Designing a nanobody against ribosomal protein mL53

How can a binder cover a surface where oily side chains lie close to charged ones? Nonpolar groups tend to gain from burial, while charged and polar groups need either water or a new partner. This is the problem posed by a site on large ribosomal subunit protein mL53 from the fish group Clupeocephala. Every structure here is computed rather than measured, and any effect on binding is likewise a prediction.

The target sequence, possibly one domain of the protein: MAASRGAVVLKTVKKIIVQFCPFESNVRSTREFLIVVGSEKARATNMNCEVITEVKHDRSEPTIDITFLDGERLLMKGSKLTTQELLSALQTRCSAKDPQAKAGDKK

The starting nanobody (VHH): QLQLVESGGGLVQAGGSLRLSCTASGSTEPMGWFRQGPGKEREFVASIDVGTGKTYYVDSVKGRFTISRDNAKNTLYLQMNSLKSEDTAVYYCAAVSTDPQDSSAHWGKGTRVTVSS

A model of the two together, with the target as the first chain:
Amino acid sequence: MAASRGAVVLKTVKKIIVQFCPFESNVRSTREFLIVVGSEKARATNMNCEVITEVKHDRSEPTIDITFLDGERLLMKGSKLTTQELLSALQTRCSAKDPQAKAGDKK
Amino acid sequence: QLQLVESGGGLVQAGGSLRLSCTASGSTEPMGWFRQGPGKEREFVASIDVGTGKTYYVDSVKGRFTISRDNAKNTLYLQMNSLKSEDTAVYYCAAVSTDPQDSSAHWGKGTRVTVSS
């Protein structure tokens, strides 16, 4: 289960809105993404990050809408992307925004 | 491996009532009802989030249908009141398993509801 490995770091994320039709066949990766970012491990990295689930029943395609603390937005359409692709897109942007990317340890 | 068994369909006069039941063989979240009328695509009717109890309905059944769940019995219900001929359909129970290795929706075989005038 690729989606259950390791927590993502949400330090630079303000809000994640996950929208999907839970009974449709194209939502697996979106559901798995939601499980990872909503996990206790992920939540512990930023308790102020909102993770909001919007349940739909109109057969619309699943979407993941991410607002970062710096105001950037990332919109992903989950019907064609794997769980790993969704998580990588999030983590790549989080790493680019993390001021500790080159931090030396001064203890 | 999640199994869903529906019951309660039948023939009823317009204005009448029916109660559908669906028993799940395992833990689920969420559960819902869909229906397929003659010559139509399967459409959403109602759903319930088992953990929160939040319910959703298609507009055409609001105020007439009530979805509910008995968590101890793993049984989903649909109380259908003020039935109309347009409610004639095969009604399907749907559920998503809480097993993280089973991410797809599961469907019952359906129960037929016929509303006569």

Numbering runs sequentially along each chain and follows no antibody scheme. The target site includes loop residues Pro22, Phe23 and His57, strand residues Phe20 and Val55, and helical residues Arg28, Arg31, Glu32 and Ile35. Below, residues belong to the binder unless assigned to the target. Each candidate is made from, and compared with, the best design so far, called the parent.

1. Q: What does S47T, at the start of CDR2, do? A: It is predicted to be harmful. Ser47 rests against target Phe23 and hydrogen-bonds to target His57, but with Thr47 no reliable binding arrangement emerges. Threonine keeps the hydroxyl, so its branch near the backbone may be the difficulty. The starting design remains the parent.

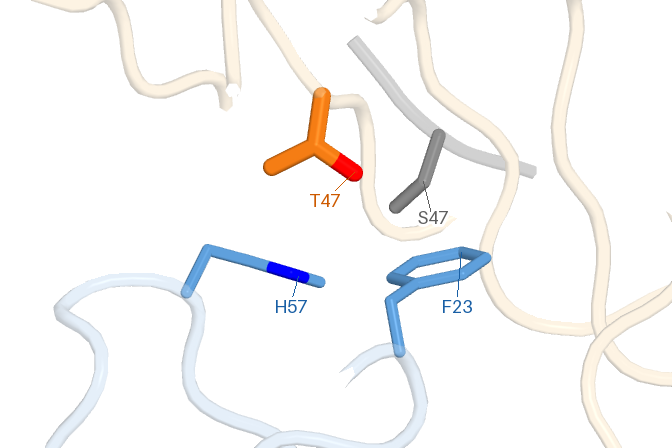
S47T is shown with the old side chain in gray, the new one in orange, and target Phe23 and His57 in blue. Only one of the repeated predictions is pictured each time, with dashes for its possible hydrogen bonds; a bond that most other predictions lack is treated as absent in the text.

2. Q: How do P30Y in CDR1 and T98A in CDR3 fare? A: The candidate scores far above the parent and replaces it. Pro30 touches only target Phe23, whereas Tyr30 also reaches target Pro22 and Val55. Ser47 gains packing against target His57, and Val96 against target Pro22. Position 98 has no lasting contact in either form, so the broad aromatic ring is the likelier cause, though it is not tested alone.

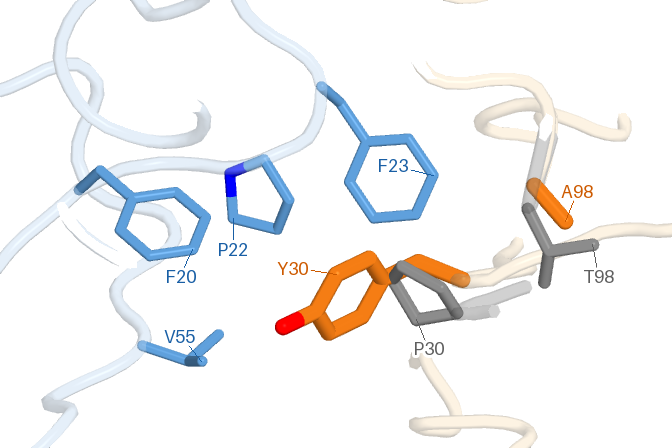
P30Y and T98A appear with target Phe20, Pro22, Phe23 and Val55.

3. Q: What follows from E29S in CDR1 with S103T in CDR3? A: The pair is predicted to be harmless, without gain, and is not kept. Glu29 forms a salt bridge with target Arg31, which Ser29 only grazes. Thr103 lies against target Arg28 as serine does. The salt bridge seems dispensable, perhaps because water competes for both charges.

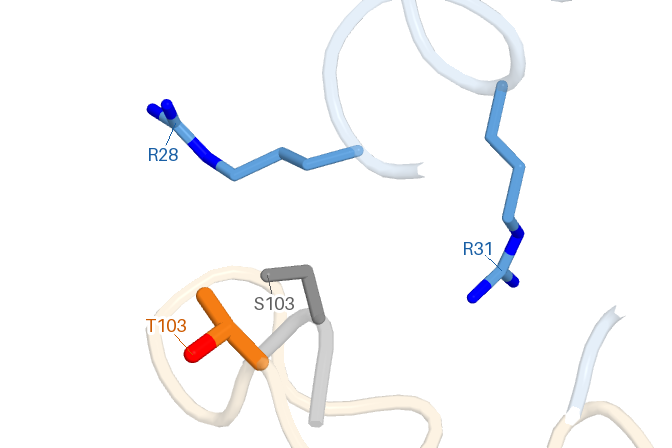
S103T is drawn with target Arg28 and Arg31.

4. Q: And Y30S with S103N? A: This candidate is computed to be unfavorable. Ser30 still meets target Phe23 but loses target Pro22 and Val55, and Ser47 stops packing against target His57. Asn103 preserves the contact with target Arg28, so suspicion falls on the missing ring.

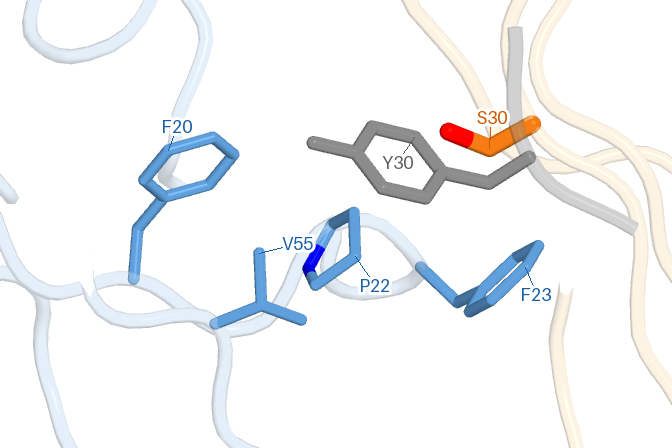
Y30S is shown among target Phe20, Pro22, Phe23 and Val55.

5. Q: What happens with Y30V and, in CDR3, V96I? A: The candidate scores far below the parent. Both new residues touch target Pro22 and Phe23, but position 30 loses target Val55. The binder shifts, and Ser47 and Tyr56 lose contact with target His57. Nonpolar character alone appears insufficient, and either change of shape could disturb the fit.

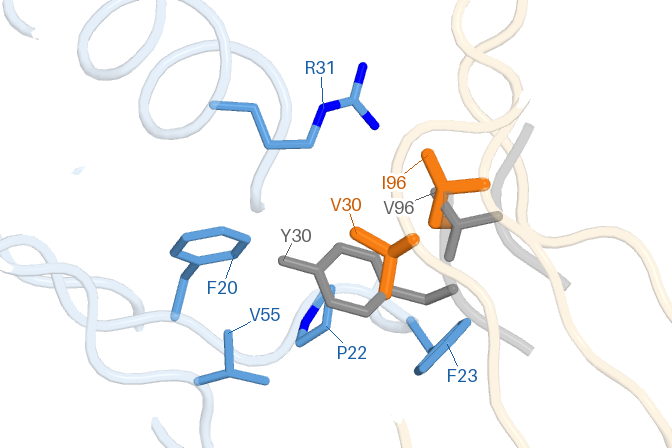
Y30V and V96I appear with target Phe20, Pro22, Phe23, Arg31 and Val55.

6. Q: How does A94F, at the base of CDR3, fare with V96N? A: The pair is predicted to be very harmful. In the parent, Ala94 and Val96 both lie against target Phe23, and Val96 also meets target Pro22. The candidate cannot be placed with confidence. Crowding by phenylalanine or a polar amide in a nonpolar spot could each account for this.

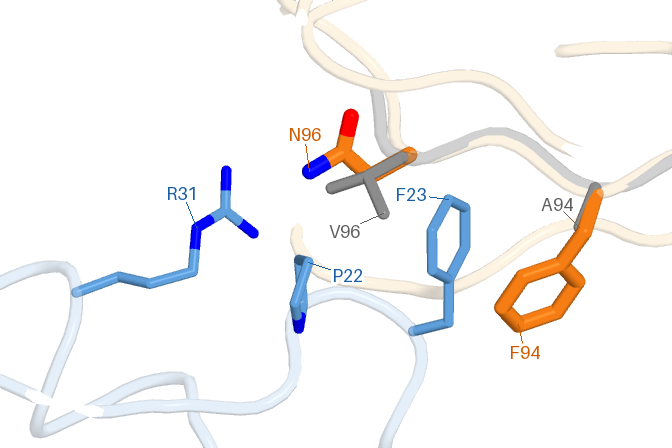
A94F and V96N are laid onto the parent's pose beside target Pro22, Phe23 and Arg31.

7. Q: What about G32L, just after CDR1, with D102N in CDR3? A: The result is computed to be strongly unfavorable. Gly32 only brushes target Phe23, and Asp102 only brushes target Arg31, yet replacing them leaves no dependable model of the complex. This pair alone cannot show which substitution is responsible.

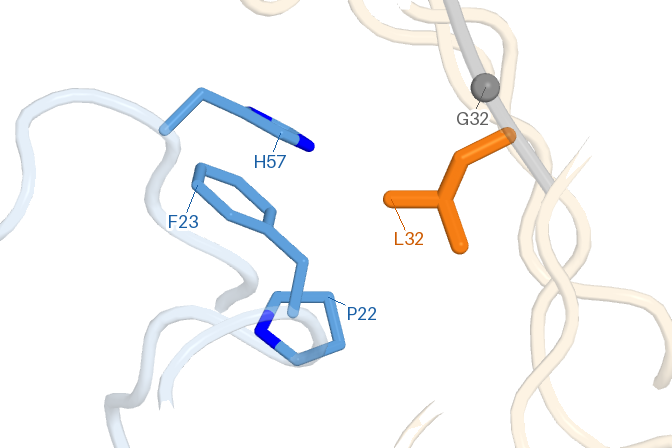
G32L is drawn with target Pro22, Phe23 and His57.

8. Q: What does G32L do by itself? A: It scores far below the parent, again without a trustworthy placement, so it is enough to cause a large loss. Glycine has no side chain, and probably leaves room for target Phe23 that leucine would fill. A faint contact need not mean a free position.

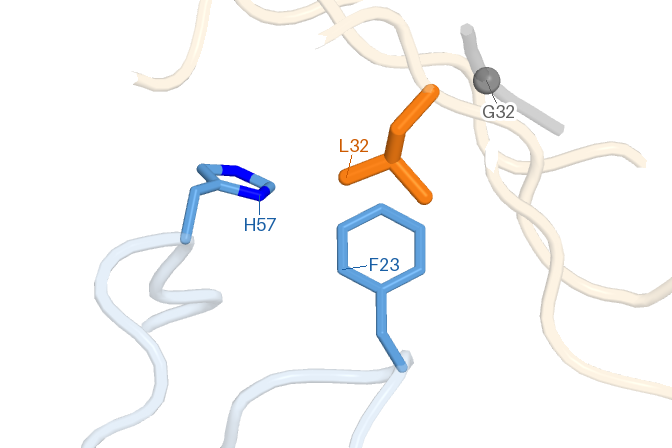
G32L is shown beside target Phe23 and His57.

9. Q: What comes of S47R and Y56R, on either side of CDR2? A: They are predicted to be harmful. Arg47 keeps serine's packing against target Phe23 and His57, along with the hydrogen bond to the latter. Tyr56 lies against target Val55 and His57, whereas Arg56 hardly reaches the histidine. A new backbone hydrogen bond between binder Arg42 and target Arg59 evidently does not compensate. Lost packing or two nearby positive charges may be the cost.

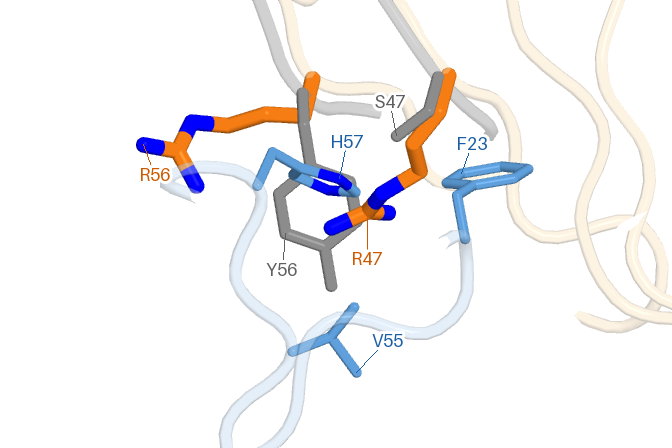
S47R and Y56R appear with target Phe23, Val55 and His57.

10. Q: How does Y56A fare alone? A: It scores about level with the parent and is not kept. Ala56 loses target Val55 and scarcely meets target His57, against which Ser47 also stops packing. These contacts seem to add little, so loss of the ring alone is unlikely to explain the previous candidate.

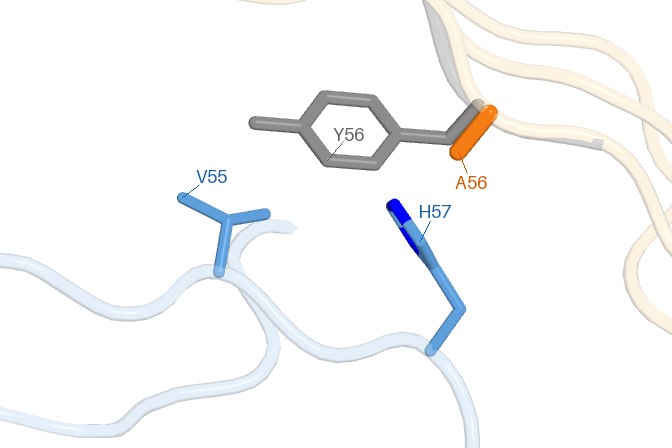
Y56A is drawn with target Val55 and His57.

11. Q: What if S47R is paired with S103L? A: The pair is predicted to be harmless, and the parent stays. Arg47 adds target Val55 to serine's contacts. Leu103 leaves target Arg28 to lie against target Arg31, Glu32 and Ile35, with a backbone hydrogen bond to that Arg31. Trp107 gains contact with target Phe23, while Tyr56 loses target Val55 and His57. Gains and losses may cancel.

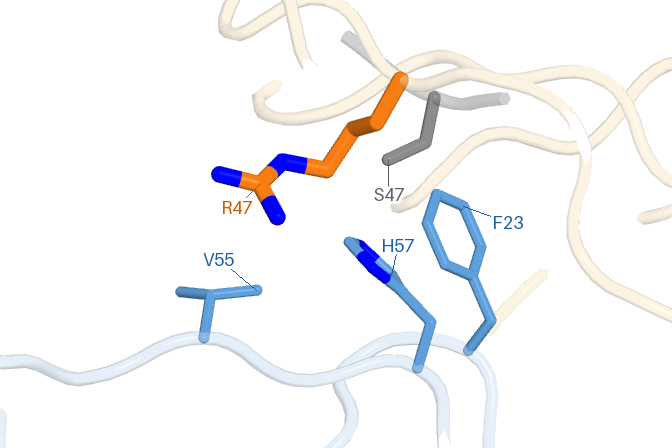
S47R is shown with target Phe23, Val55 and His57.

12. Q: And E29S with S103N? A: The effect is computed to be neutral, and neither is carried forward. The salt bridge to target Arg31 gives way to hydrogen bonds from Ser29 and Asn103, and packing against target Arg28 persists. Tolerance of Asn103 here points further toward Y30S as the problem in candidate 4.

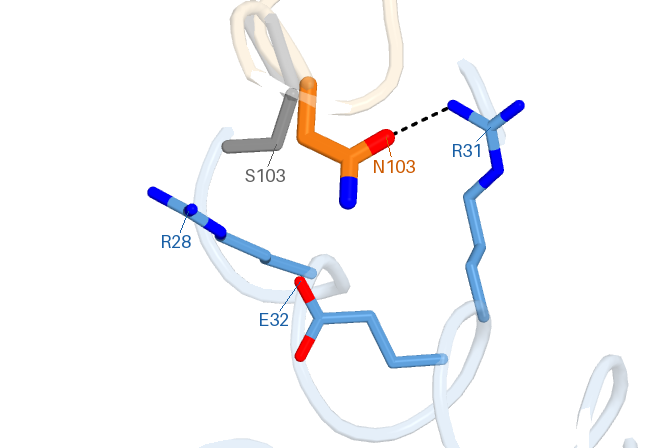
S103N appears with target Arg28, Arg31 and Glu32.

13. Q: What does Q101S in CDR3 do? A: It is predicted to be helpful, and this candidate becomes the parent. Glutamine and serine both merely skim target Arg28, so local contacts do not explain the gain. Elsewhere Tyr30 now reaches target Phe20, which may reflect a small adjustment of the fit.

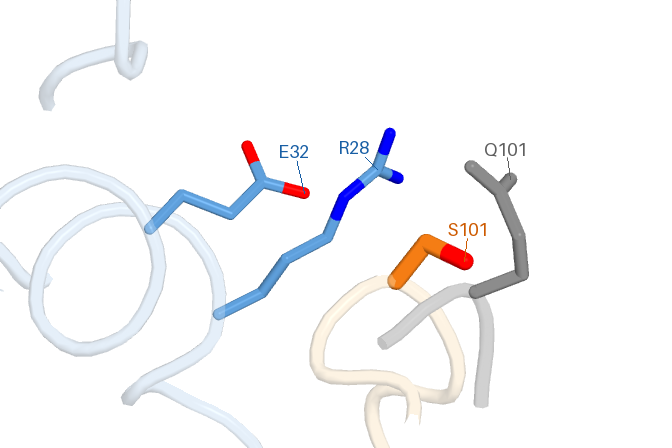
Q101S is drawn with target Arg28 and Glu32.

14. Q: How do S101W and A105I, both in CDR3, fare? A: The candidate scores below the parent. Trp101 trades a glancing contact with target Arg28 for packing against target Glu32. Ile105 keeps alanine's contact with target Phe23 and adds target Glu24. Both put nonpolar bulk against a carboxylate, possibly displacing water without supplying a partner.

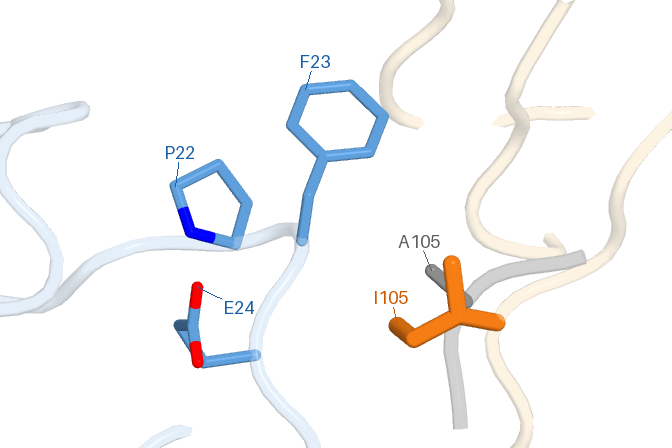
A105I is shown with target Pro22, Phe23 and Glu24.

15. Q: What follows from V96Q with P100E in the same loop? A: The pair is computed to be strongly unfavorable. Gln96 gives up valine's packing against target Pro22 and Phe23, instead hydrogen-bonding to that proline's backbone and leaning on target Arg31. Glu100 exchanges packing against target Ile35 for a backbone hydrogen bond to target Arg28. Ser97 loses its backbone hydrogen bond to target Arg31. The new polar links seem poor replacements for nonpolar fit.

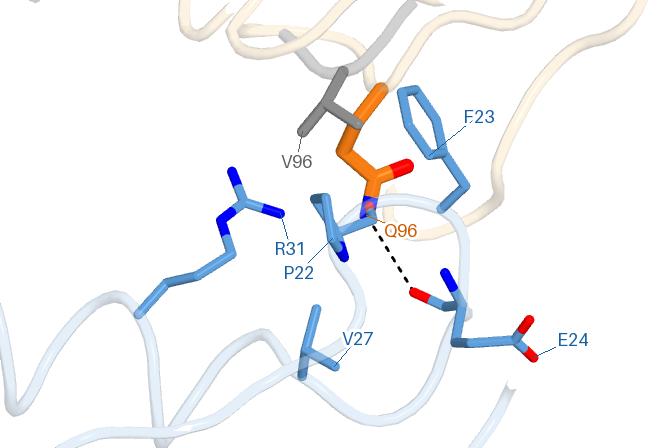
V96Q appears with target Pro22, Phe23, Glu24, Val27 and Arg31.

16. Q: What about E29S with P100D? A: This is predicted to be harmful. Ser29 replaces the salt bridge to target Arg31 with a hydrogen bond. Asp100 loses target Ile35 and only grazes target Glu32. Val96 also loses target Pro22, and Ser97 its bond to target Arg31. Since E29S is tolerated in other pairs, P100D is the likelier cause, perhaps because proline holds the loop in shape.

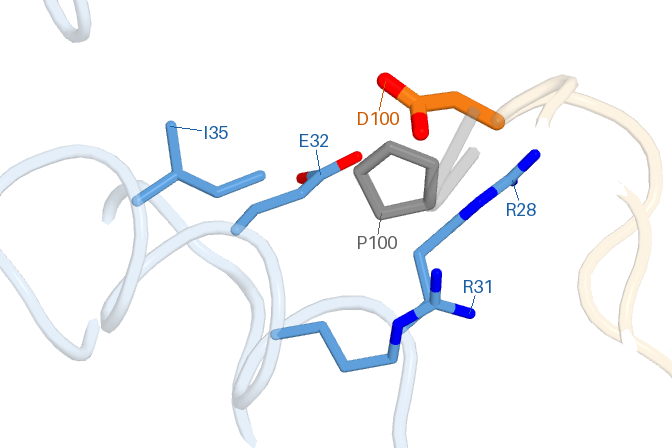
P100D is drawn with target Arg28, Arg31, Glu32 and Ile35.

17. Q: How does A94W fare with A98E? A: The candidate scores far below the parent. Trp94 reaches target Pro22 as well as Phe23, but binder Tyr30, Ser47 and Val96 all lose that phenylalanine. Glu98 makes only a faint contact with target Arg31, where alanine has no steady one. The large indole probably pushes its neighbors off the target ring.

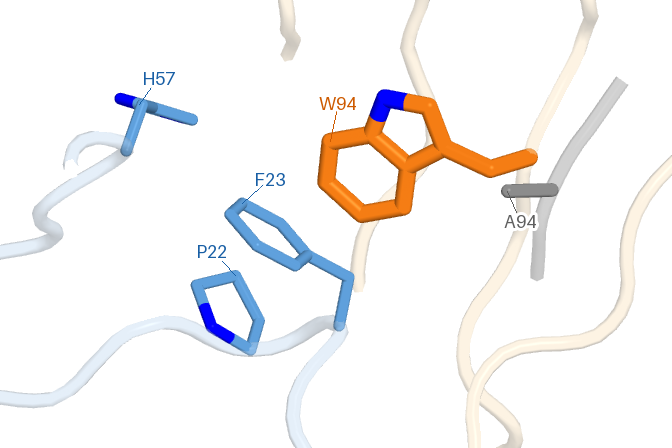
A94W is shown with target Pro22, Phe23 and His57.

18. Q: What comes of E29A with S97D in CDR3? A: The pair is computed to be favorable and gives the new parent. Ala29 surrenders the salt bridge and hardly touches target Arg31, while Asp97 keeps serine's backbone hydrogen bond to it. A negative charge may be better placed at 97, but the contacts do not explain the gain, and neither substitution is isolated.

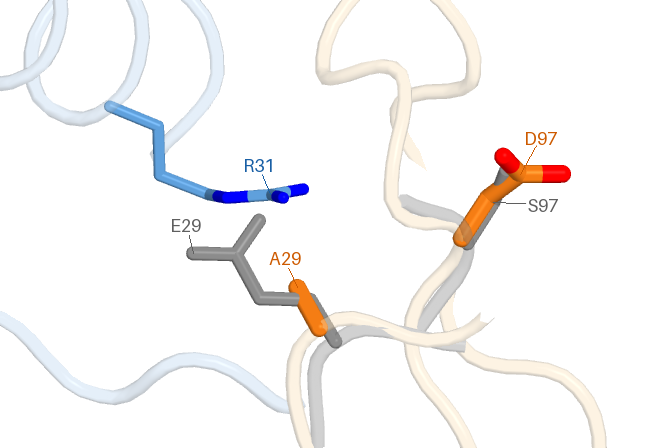
S97D and E29A appear with target Arg31.

19. Q: And V96I with P100D? A: Together they are predicted to be very harmful. Ile96 retains valine's contacts with target Pro22 and Phe23. Pro100 in this parent lies against target Arg31, Glu32 and Ile35, whereas Asp100 holds no stable contact. Losing proline is the visible change, although Ile96, also present in candidate 5, may contribute.

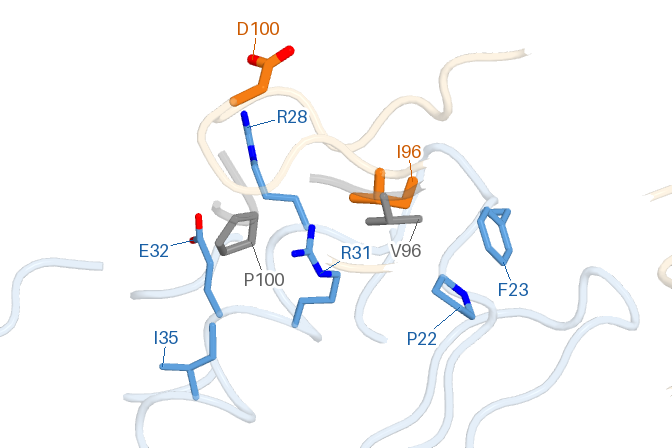
V96I and P100D are drawn with target Pro22, Phe23, Arg28, Arg31, Glu32 and Ile35.

The best design overall is candidate 18, which carries E29A, P30Y, S97D, T98A and Q101S. It scores far above the start, and its interface is predicted with confidence.

Its sequence: QLQLVESGGGLVQAGGSLRLSCTASGSTAYMGWFRQGPGKEREFVASIDVGTGKTYYVDSVKGRFTISRDNAKNTLYLQMNSLKSEDTAVYYCAAVDADPSDSSAHWGKGTRVTVSS

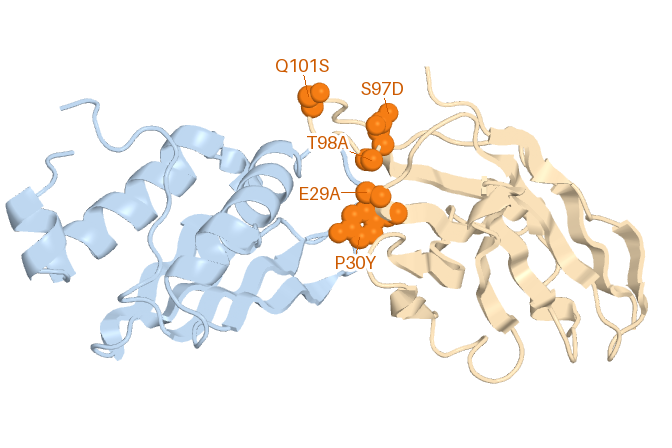
The whole final complex shows the target in pale blue, the binder in pale orange, and side chains that differ from the start as orange spheres.

The predictions favor a binder that surrounds target Phe23, here with Tyr30, Phe34, Ser47, Ala94, Val96 and Ala105. They favor an aromatic ring at 30 that also reaches target Phe20 and Pro22, valine at 96, glycine at 32, and small side chains at 94 and 105. Target His57 is met by Phe44 and a hydrogen-bonding residue at 47, where serine serves better than threonine. Along the target helix, they favor proline at 100 and a backbone hydrogen bond from position 97 to target Arg31, with serine preferred over glutamine at 101.

The salt bridge from 29 and the ring at 56 appear optional, and 103 accepts varied side chains. The predictions weigh against bulk that crowds target Phe23, polar residues at 96, acidic residues at 100, and arginines at both 47 and 56. Many of these preferences rest on paired substitutions, so they are less certain than those tested alone.